Student: The target is a DUF1579 domain-containing protein. What site does it offer this 65-residue minibinder?

Target: MRQPTPHPALRRLDVMLGEWELWAADRTVGPIRTEFAWTEGGAFLAQRADVGPDTALPGAWAPNAPFPTLALIGYDDTSDEFTVLYADGRAVARVYRATMTGRTWHQWRAAPGFHQRLTVTVSPDGDTIEGSWEQSPDGERWTTDFDVSYVRPGKPRD

Starting binder: SDSSDMTFDGFLEAMRRNEVFRDYAEDAPEEDLREAYEYAKRLAEDLGIKTWSEALKDFQKGFSF

Backbone model:
Amino acid sequence: MRQPTPHPALRRLDVMLGEWELWAADRTVGPIRTEFAWTEGGAFLAQRADVGPDTALPGAWAPNAPFPTLALIGYDDTSDEFTVLYADGRAVARVYRATMTGRTWHQWRAAPGFHQRLTVTVSPDGDTIEGSWEQSPDGERWTTDFDVSYVRPGKPRD
Amino acid sequence: SDSSDMTFDGFLEAMRRNEVFRDYAEDAPEEDLREAYEYAKRLAEDLGIKTWSEALKDFQKGFSF
């Protein structure tokens, strides 16, 4: 078989498919164009993000913006978890582990000096994804890095 | 106390020495630099980081999507 079919666990992420506008840091950063799409015959759900001509990148974001980003979300059948292979425009790559419990995605990474976790929840109607990234120097003390809000393009939310 | 001074001027000096932030520190409006300072200071305080050199290394790693 040349093209795998998405594992049933990955199909739980169907609600994320398609295009989103991402807003960050109390909606002061954005819109960031985000797309989730199957790649490699469904072996990965690919999440891509980049800025457009109208994207606001105030203050702290401009010198350190990570765009474009790519995350490849795959399923690890031995741990029953997702693996996320991440790379960005700053020429870094990271590996995260993740789980989906109900409508809540938990993604995390343990790394020396810079532990990360993301918690986001998909709304019951499937039209928003909201939560935050956190960081920790040691895996014990956590603080919010920034919040995130994904909305469908052109759909009013507030 | 025994901590280094976490001032705005200290922040700017540390950014000028950092290869990622040096051009931004030289070119950006002061308003933007103060916003970056407040963000970095909040993170440093939350994490118990007491030097700008260490704080900037942490700050540089953020903003993943």

Tutor: The site combines target strands, carrying Y86, R94, W133 and D145, with loops that include G59 to F67, R90 and F114. The binder lays its helices against this surface and rests its tail, ending in F63, S64 and F65, among largely nonpolar residues. All structures and outcomes here are computed rather than measured, so read every effect on binding as a prediction.

Student: Call the best binder so far the parent. What's D46Y likely to do to its binding?

Tutor: Likely diminish it. In the binder's third helix, D46 touches target T143 and hydrogen-bonds to it. A bulky tyrosine may not fit there, but the mutant cannot be placed reliably, so that is an inference.

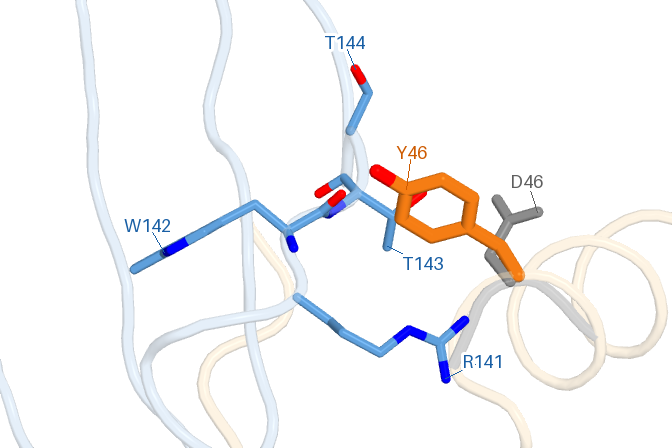
D46Y laid onto the parent's pose, with the old side chain gray, the new one orange, and target R141, W142, T143 and T144 blue. Dashes in these pictures mark polar contacts in a single prediction; the discussion ignores those that don't recur across predictions.

Student: Does D58R with G62S make a better or a worse binder?

Tutor: A better one, by prediction, and it becomes the parent. In the fourth helix, D58 only grazes the target, whereas arginine lies against target F114 and Q135, plausibly helped by its length and its attraction to aromatic rings. In the tail, S62 keeps glycine's backbone hydrogen bond to target R90. Binder A36 and R42 lose contacts despite the gain, which neither mutation can claim alone.

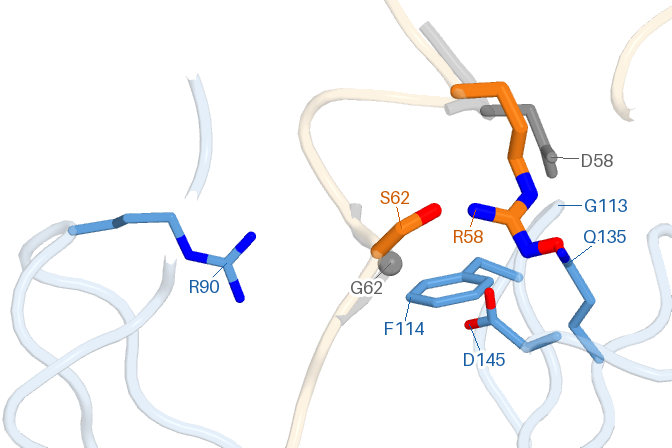
D58R and G62S with target R90, G113, F114, Q135 and D145.

Student: Rate F21V with F63W: helps, hurts, or neutral?

Tutor: Hurts badly, in the prediction. F21, in the second helix, rests on target P63 and N64, while F63 nestles among target A60, W61, N64, P66 and F146. The mutant has no dependable placement. Valine may cover too little surface, or tryptophan may need too much room.

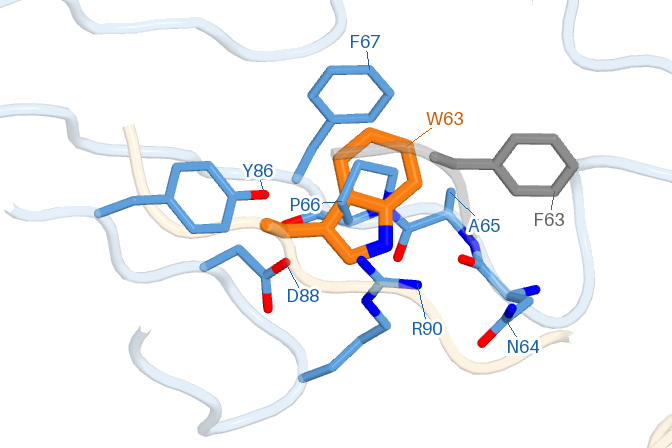
F63W laid onto the parent's pose, near target N64, P66, F67, Y86 and R90.

Student: Is binding preserved with D46R and R58K?

Tutor: No, it's predicted to be reduced. The parent's D46 meets target T143, and its R58 meets target F114 and Q135. Reversing one charge or giving up arginine's flat end group could disturb these contacts, but the new arrangement is uncertain.

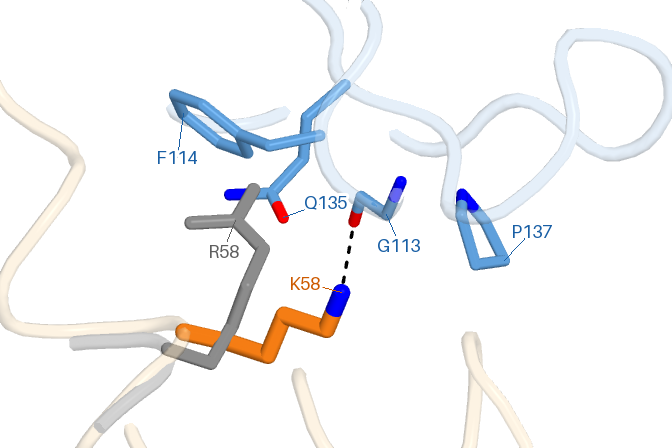
R58K with target G113, F114, Q135 and P137.

Student: What's S62E likely to do to binding?

Tutor: Likely nothing much, so the parent stays. Glutamate retains the backbone bond to target R90 but brings a negative charge near target D145. Binder F65 gains contact with target V148, while binder L47 and R58 give up contacts. These changes may roughly cancel.

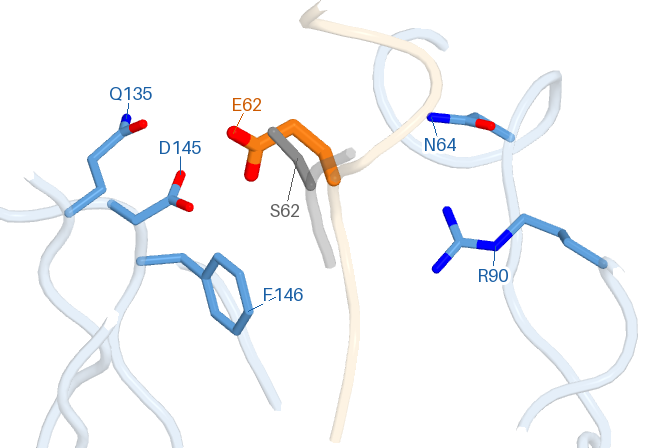
S62E with target N64, R90, Q135, D145 and F146.

Student: Is the binder better or worse with F21R and S62T?

Tutor: Predicted to be worse. Arginine replaces the ring against target P63 and N64 with a flexible, charged chain, and threonine adds a branch where the backbone bonds to target R90. Either could be responsible, and there is no trustworthy structure to consult.

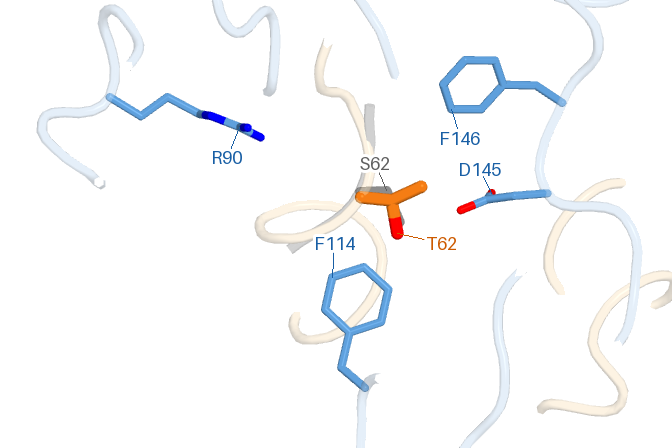
S62T with target R90, F114, D145 and F146.

Student: Does A36Q with Q60N help, hurt, or make no difference?

Tutor: It's expected to hurt greatly. A36, in the third helix, just brushes target G59 and A60, so glutamine might crowd that loop. Q60, in the fourth, bonds through its backbone to target N64 and R90, and asparagine suits helices less well. Both ideas are tentative, since the mutant's position is unresolved.

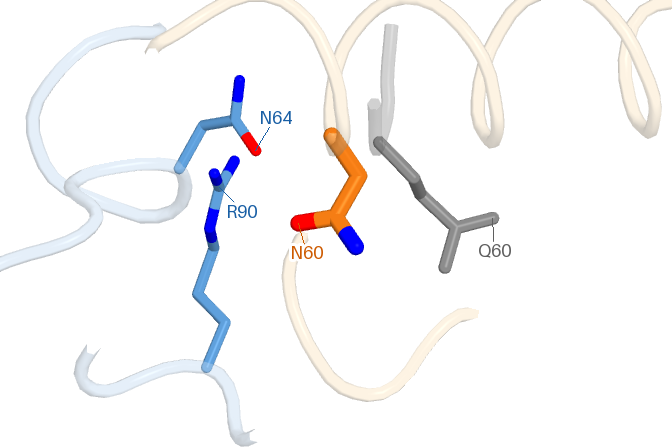
Q60N with target N64 and R90.

Student: Does binding hold up with F21Y and K61L?

Tutor: No, predicted binding falls sharply. Tyrosine adds a hydroxyl to the ring beside target P63 and N64. K61, ending the fourth helix, leans on target F114 and bonds through its backbone to target R94. Shorter, branched leucine may fit poorly there, though the new contacts cannot be established.

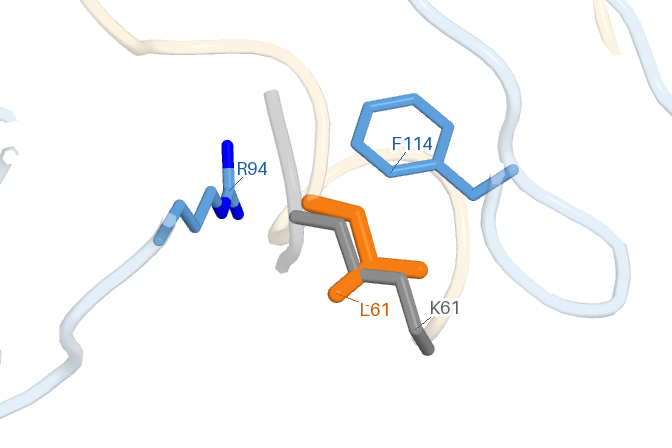
K61L with target R94 and F114.

Student: What are F21P and Y39P likely to do?

Tutor: Likely diminish binding severely. They remove the ring against target P63 and N64, along with a tyrosine that touches target A60 and hydrogen-bonds to target D145. No clear binding mode emerges. Both positions are helical, and proline lacks the backbone hydrogen that helices rely on, so the fold may suffer too.

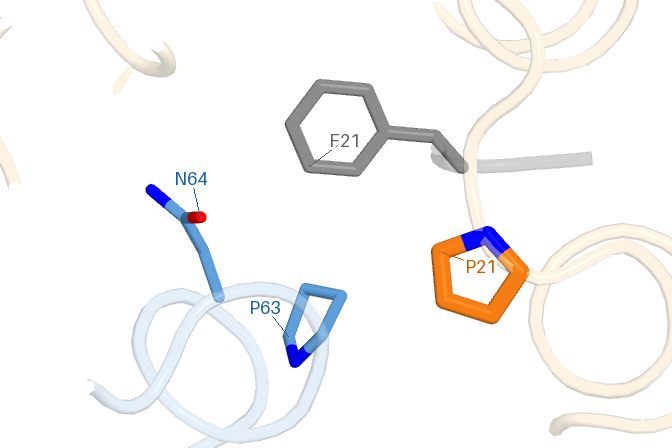
F21P laid onto the parent's pose, beside target P63 and N64.

Student: Would Q60K with F63W give a better or a worse binder?

Tutor: A far worse one, as modeled, with no reliable placement. Lysine could in principle keep Q60's backbone bonds to target N64 and R90. Tryptophan may overfill the space by target W61 and F146. Both mutants containing it fare very poorly, although neither isolates it.

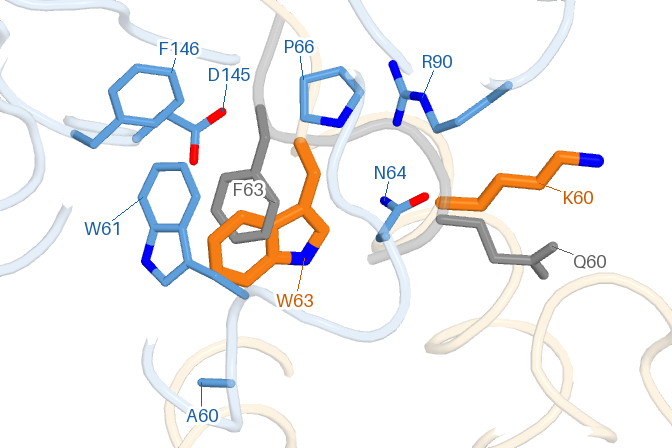
F63W and Q60K with target A60, W61, N64, P66, R90 and F146.

Student: How do you rate R42K with S64T?

Tutor: The pair is predicted to help, and both carry forward. Neither residue at binder position 42, in the third helix, holds a steady target contact. T64 keeps serine's contact with target Y86, its hydrogen bonds to target R94 and Q116, and its backbone bond to target W133. It also now sits against W133, and the tail gains backbone bonds to target R90 and Q47. Adding a methyl while keeping the hydroxyl is a plausible explanation, but R42K may contribute.

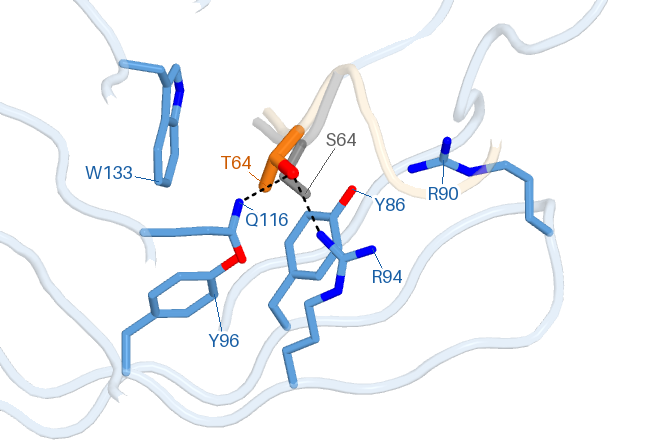
S64T with target Y86, R90, R94, Y96, Q116 and W133.

Student: Is binding preserved in the mutant with D32R and D46T?

Tutor: No, it's predicted to be greatly reduced. These third-helix aspartates touch target G59 and T143 respectively, and neither replacement keeps a steady contact. The binder shifts, with F21 leaving target P63 for F114 and P137, and binder Y24 losing its bond to target G59. One or both aspartates may help set the orientation.

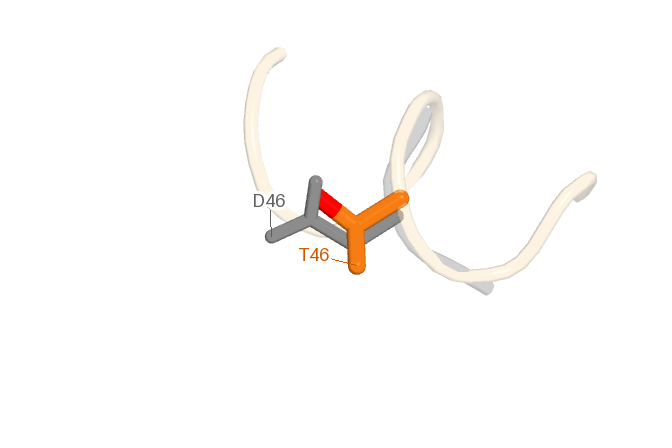
D46T with the parent laid onto the new pose and no target residue near enough to draw.

Student: What's F59Y likely to do to binding?

Tutor: Likely enhance it greatly, and this becomes the parent. F59, in the fourth helix, lies against target A60. Tyrosine hydrogen-bonds to that residue's backbone while keeping its own backbone bond to target N64, and binder F21 regains contact with N64. This mutation stands alone, so it earns the credit, probably because its hydroxyl finds a ready partner in the loop.

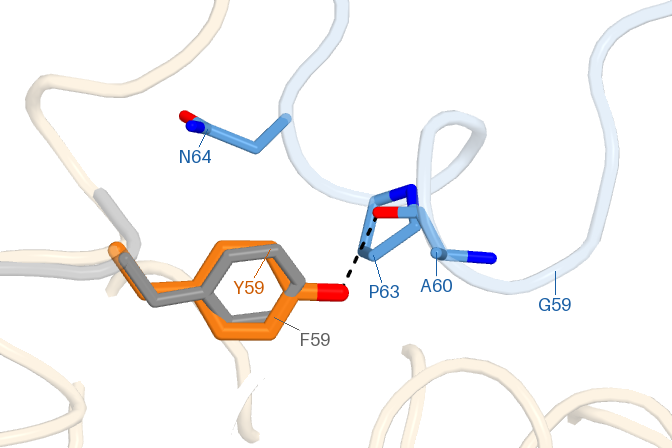
F59Y with target G59, A60, P63 and N64.

Student: Does S62R turn this into a better or a worse binder?

Tutor: A much worse one, by prediction. Arginine keeps the backbone bond to target R90, reaches target F114, hydrogen-bonds to target Q135 and forms a salt bridge with target D145. Binder Y24 loses some contact with target G59, but the contacts don't explain so large a drop.

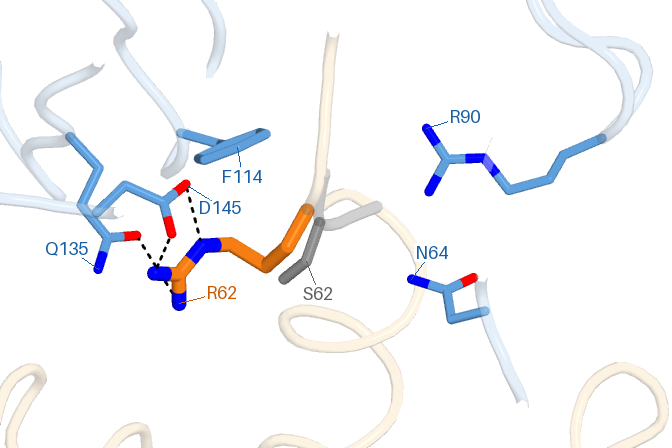
S62R with target N64, R90, F114, Q135 and D145.

Student: Rate A36S with F63Y: helps, hurts, or neutral?

Tutor: Hurts a great deal, in the model. Serine turns a glancing contact into a hydrogen bond to target G59's backbone. Y63 keeps phenylalanine's contacts and bonds to target A60's backbone. However, binder Y24 and F65 no longer sit snugly against target G59 and V148 respectively. The hydroxyls may cost more in fit and displaced water than they return.

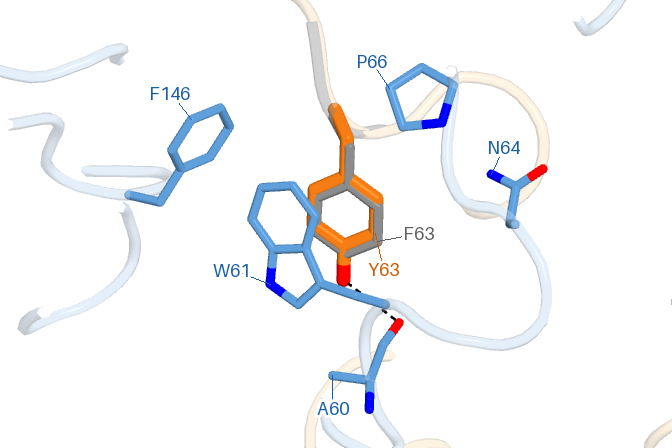
F63Y with target A60, W61, N64, P66 and F146.

Student: Is binding preserved with F63P?

Tutor: No, it's expected to fall steeply. Proline touches target W61, N64 and P66 but misses A60 and F146, which phenylalanine reaches. Binder S62 also loses its bond to target R90, and binder F65 leaves target V148, suggesting that the small, rigid residue distorts the tail.

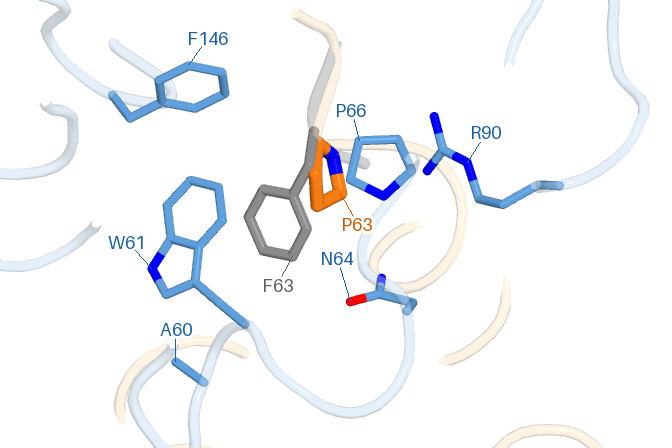
F63P with target A60, W61, N64, P66, R90 and F146.

Student: What's the likely effect of V20L with F21Y?

Tutor: Much weaker predicted binding. V20, in a binder loop, skims target P63 and N64, while leucine makes no lasting contact. Y21 keeps the ring's contacts and hydrogen-bonds to target N64, but binder Q60 loses its bond to N64 and binder Y24 loses packing against target G59 and A62. The new bond may come at its neighbors' expense, though V20L could share the blame.

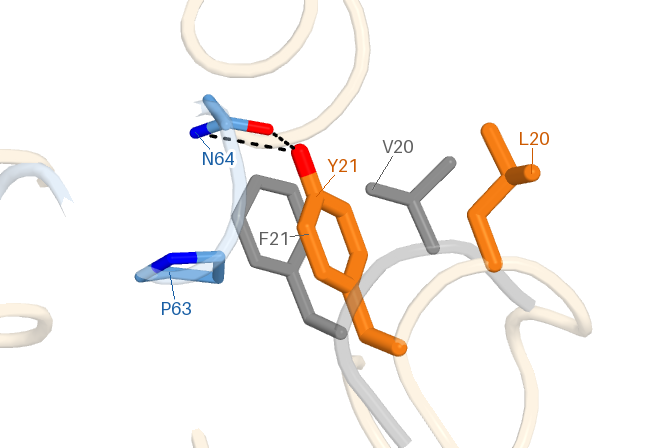
F21Y and V20L with target P63 and N64.

Student: Better or worse with S4R and R58Q?

Tutor: Worse, by prediction. Binder position 4, in a loop, has no steady target contact either way. Q58 keeps arginine's hydrogen bond to target G113's backbone but trades target F114 for P137. Losing that aromatic partner may matter, although other contacts change and S4R's effect isn't separated.

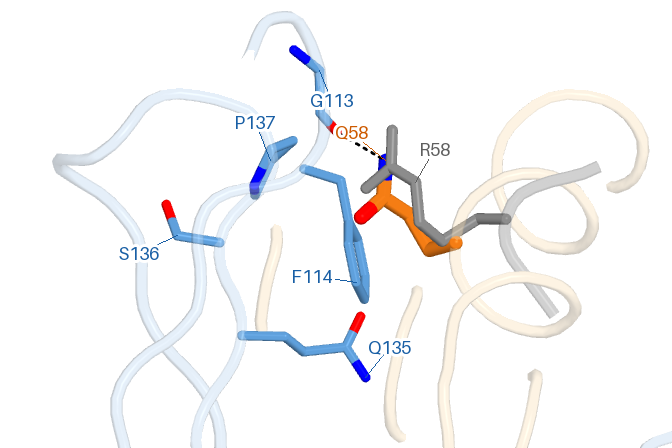
R58Q with target G113, F114, Q135, S136 and P137.

Student: Which design ranks highest overall?

Tutor: The one carrying R42K, D58R, F59Y, G62S and S64T. It is predicted to bind far better than the start, with a confidently modeled interface.

Its sequence: SDSSDMTFDGFLEAMRRNEVFRDYAEDAPEEDLREAYEYAKKLAEDLGIKTWSEALKRYQKSFTF

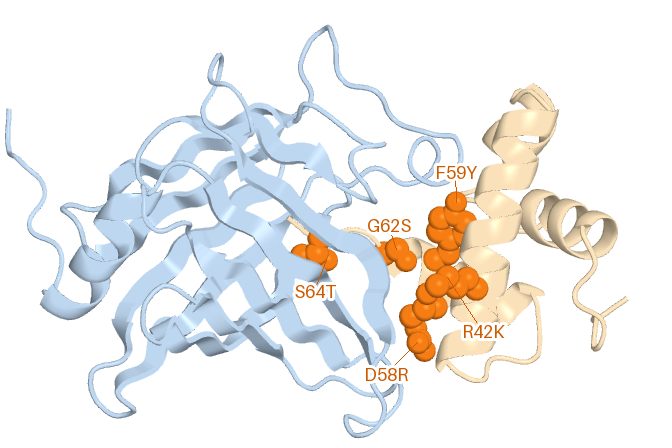
The whole final complex, with the target pale blue, the binder pale orange and side chains that differ from the start as orange spheres.

Student: So what does this target want from a binder?

Tutor: The predictions favor a closely fitting tail: phenylalanine at 63 against target W61, P66 and F146, and threonine at 64 bonding to target R94 and Q116. Binder F65, never varied, covers a hydrophobic patch including target L22, I32 and V148. At binder position 62, serine and glutamate fare comparably, while arginine fares much worse.

In the binder's helices, the clearest preference is tyrosine at 59, bonding to target A60's backbone. Evidence mostly from paired mutations also favors phenylalanine at 21 against target P63, arginine at 58 against target F114, and aspartate at 46 beside target T143.

The predictions argue against prolines in the contacting helices or at 63, and against enlarging the rings at 21 and 63, though those enlargements always come with another mutation. They also caution that an extra hydrogen bond or salt bridge is no guarantee of improvement, especially when existing packing is lost.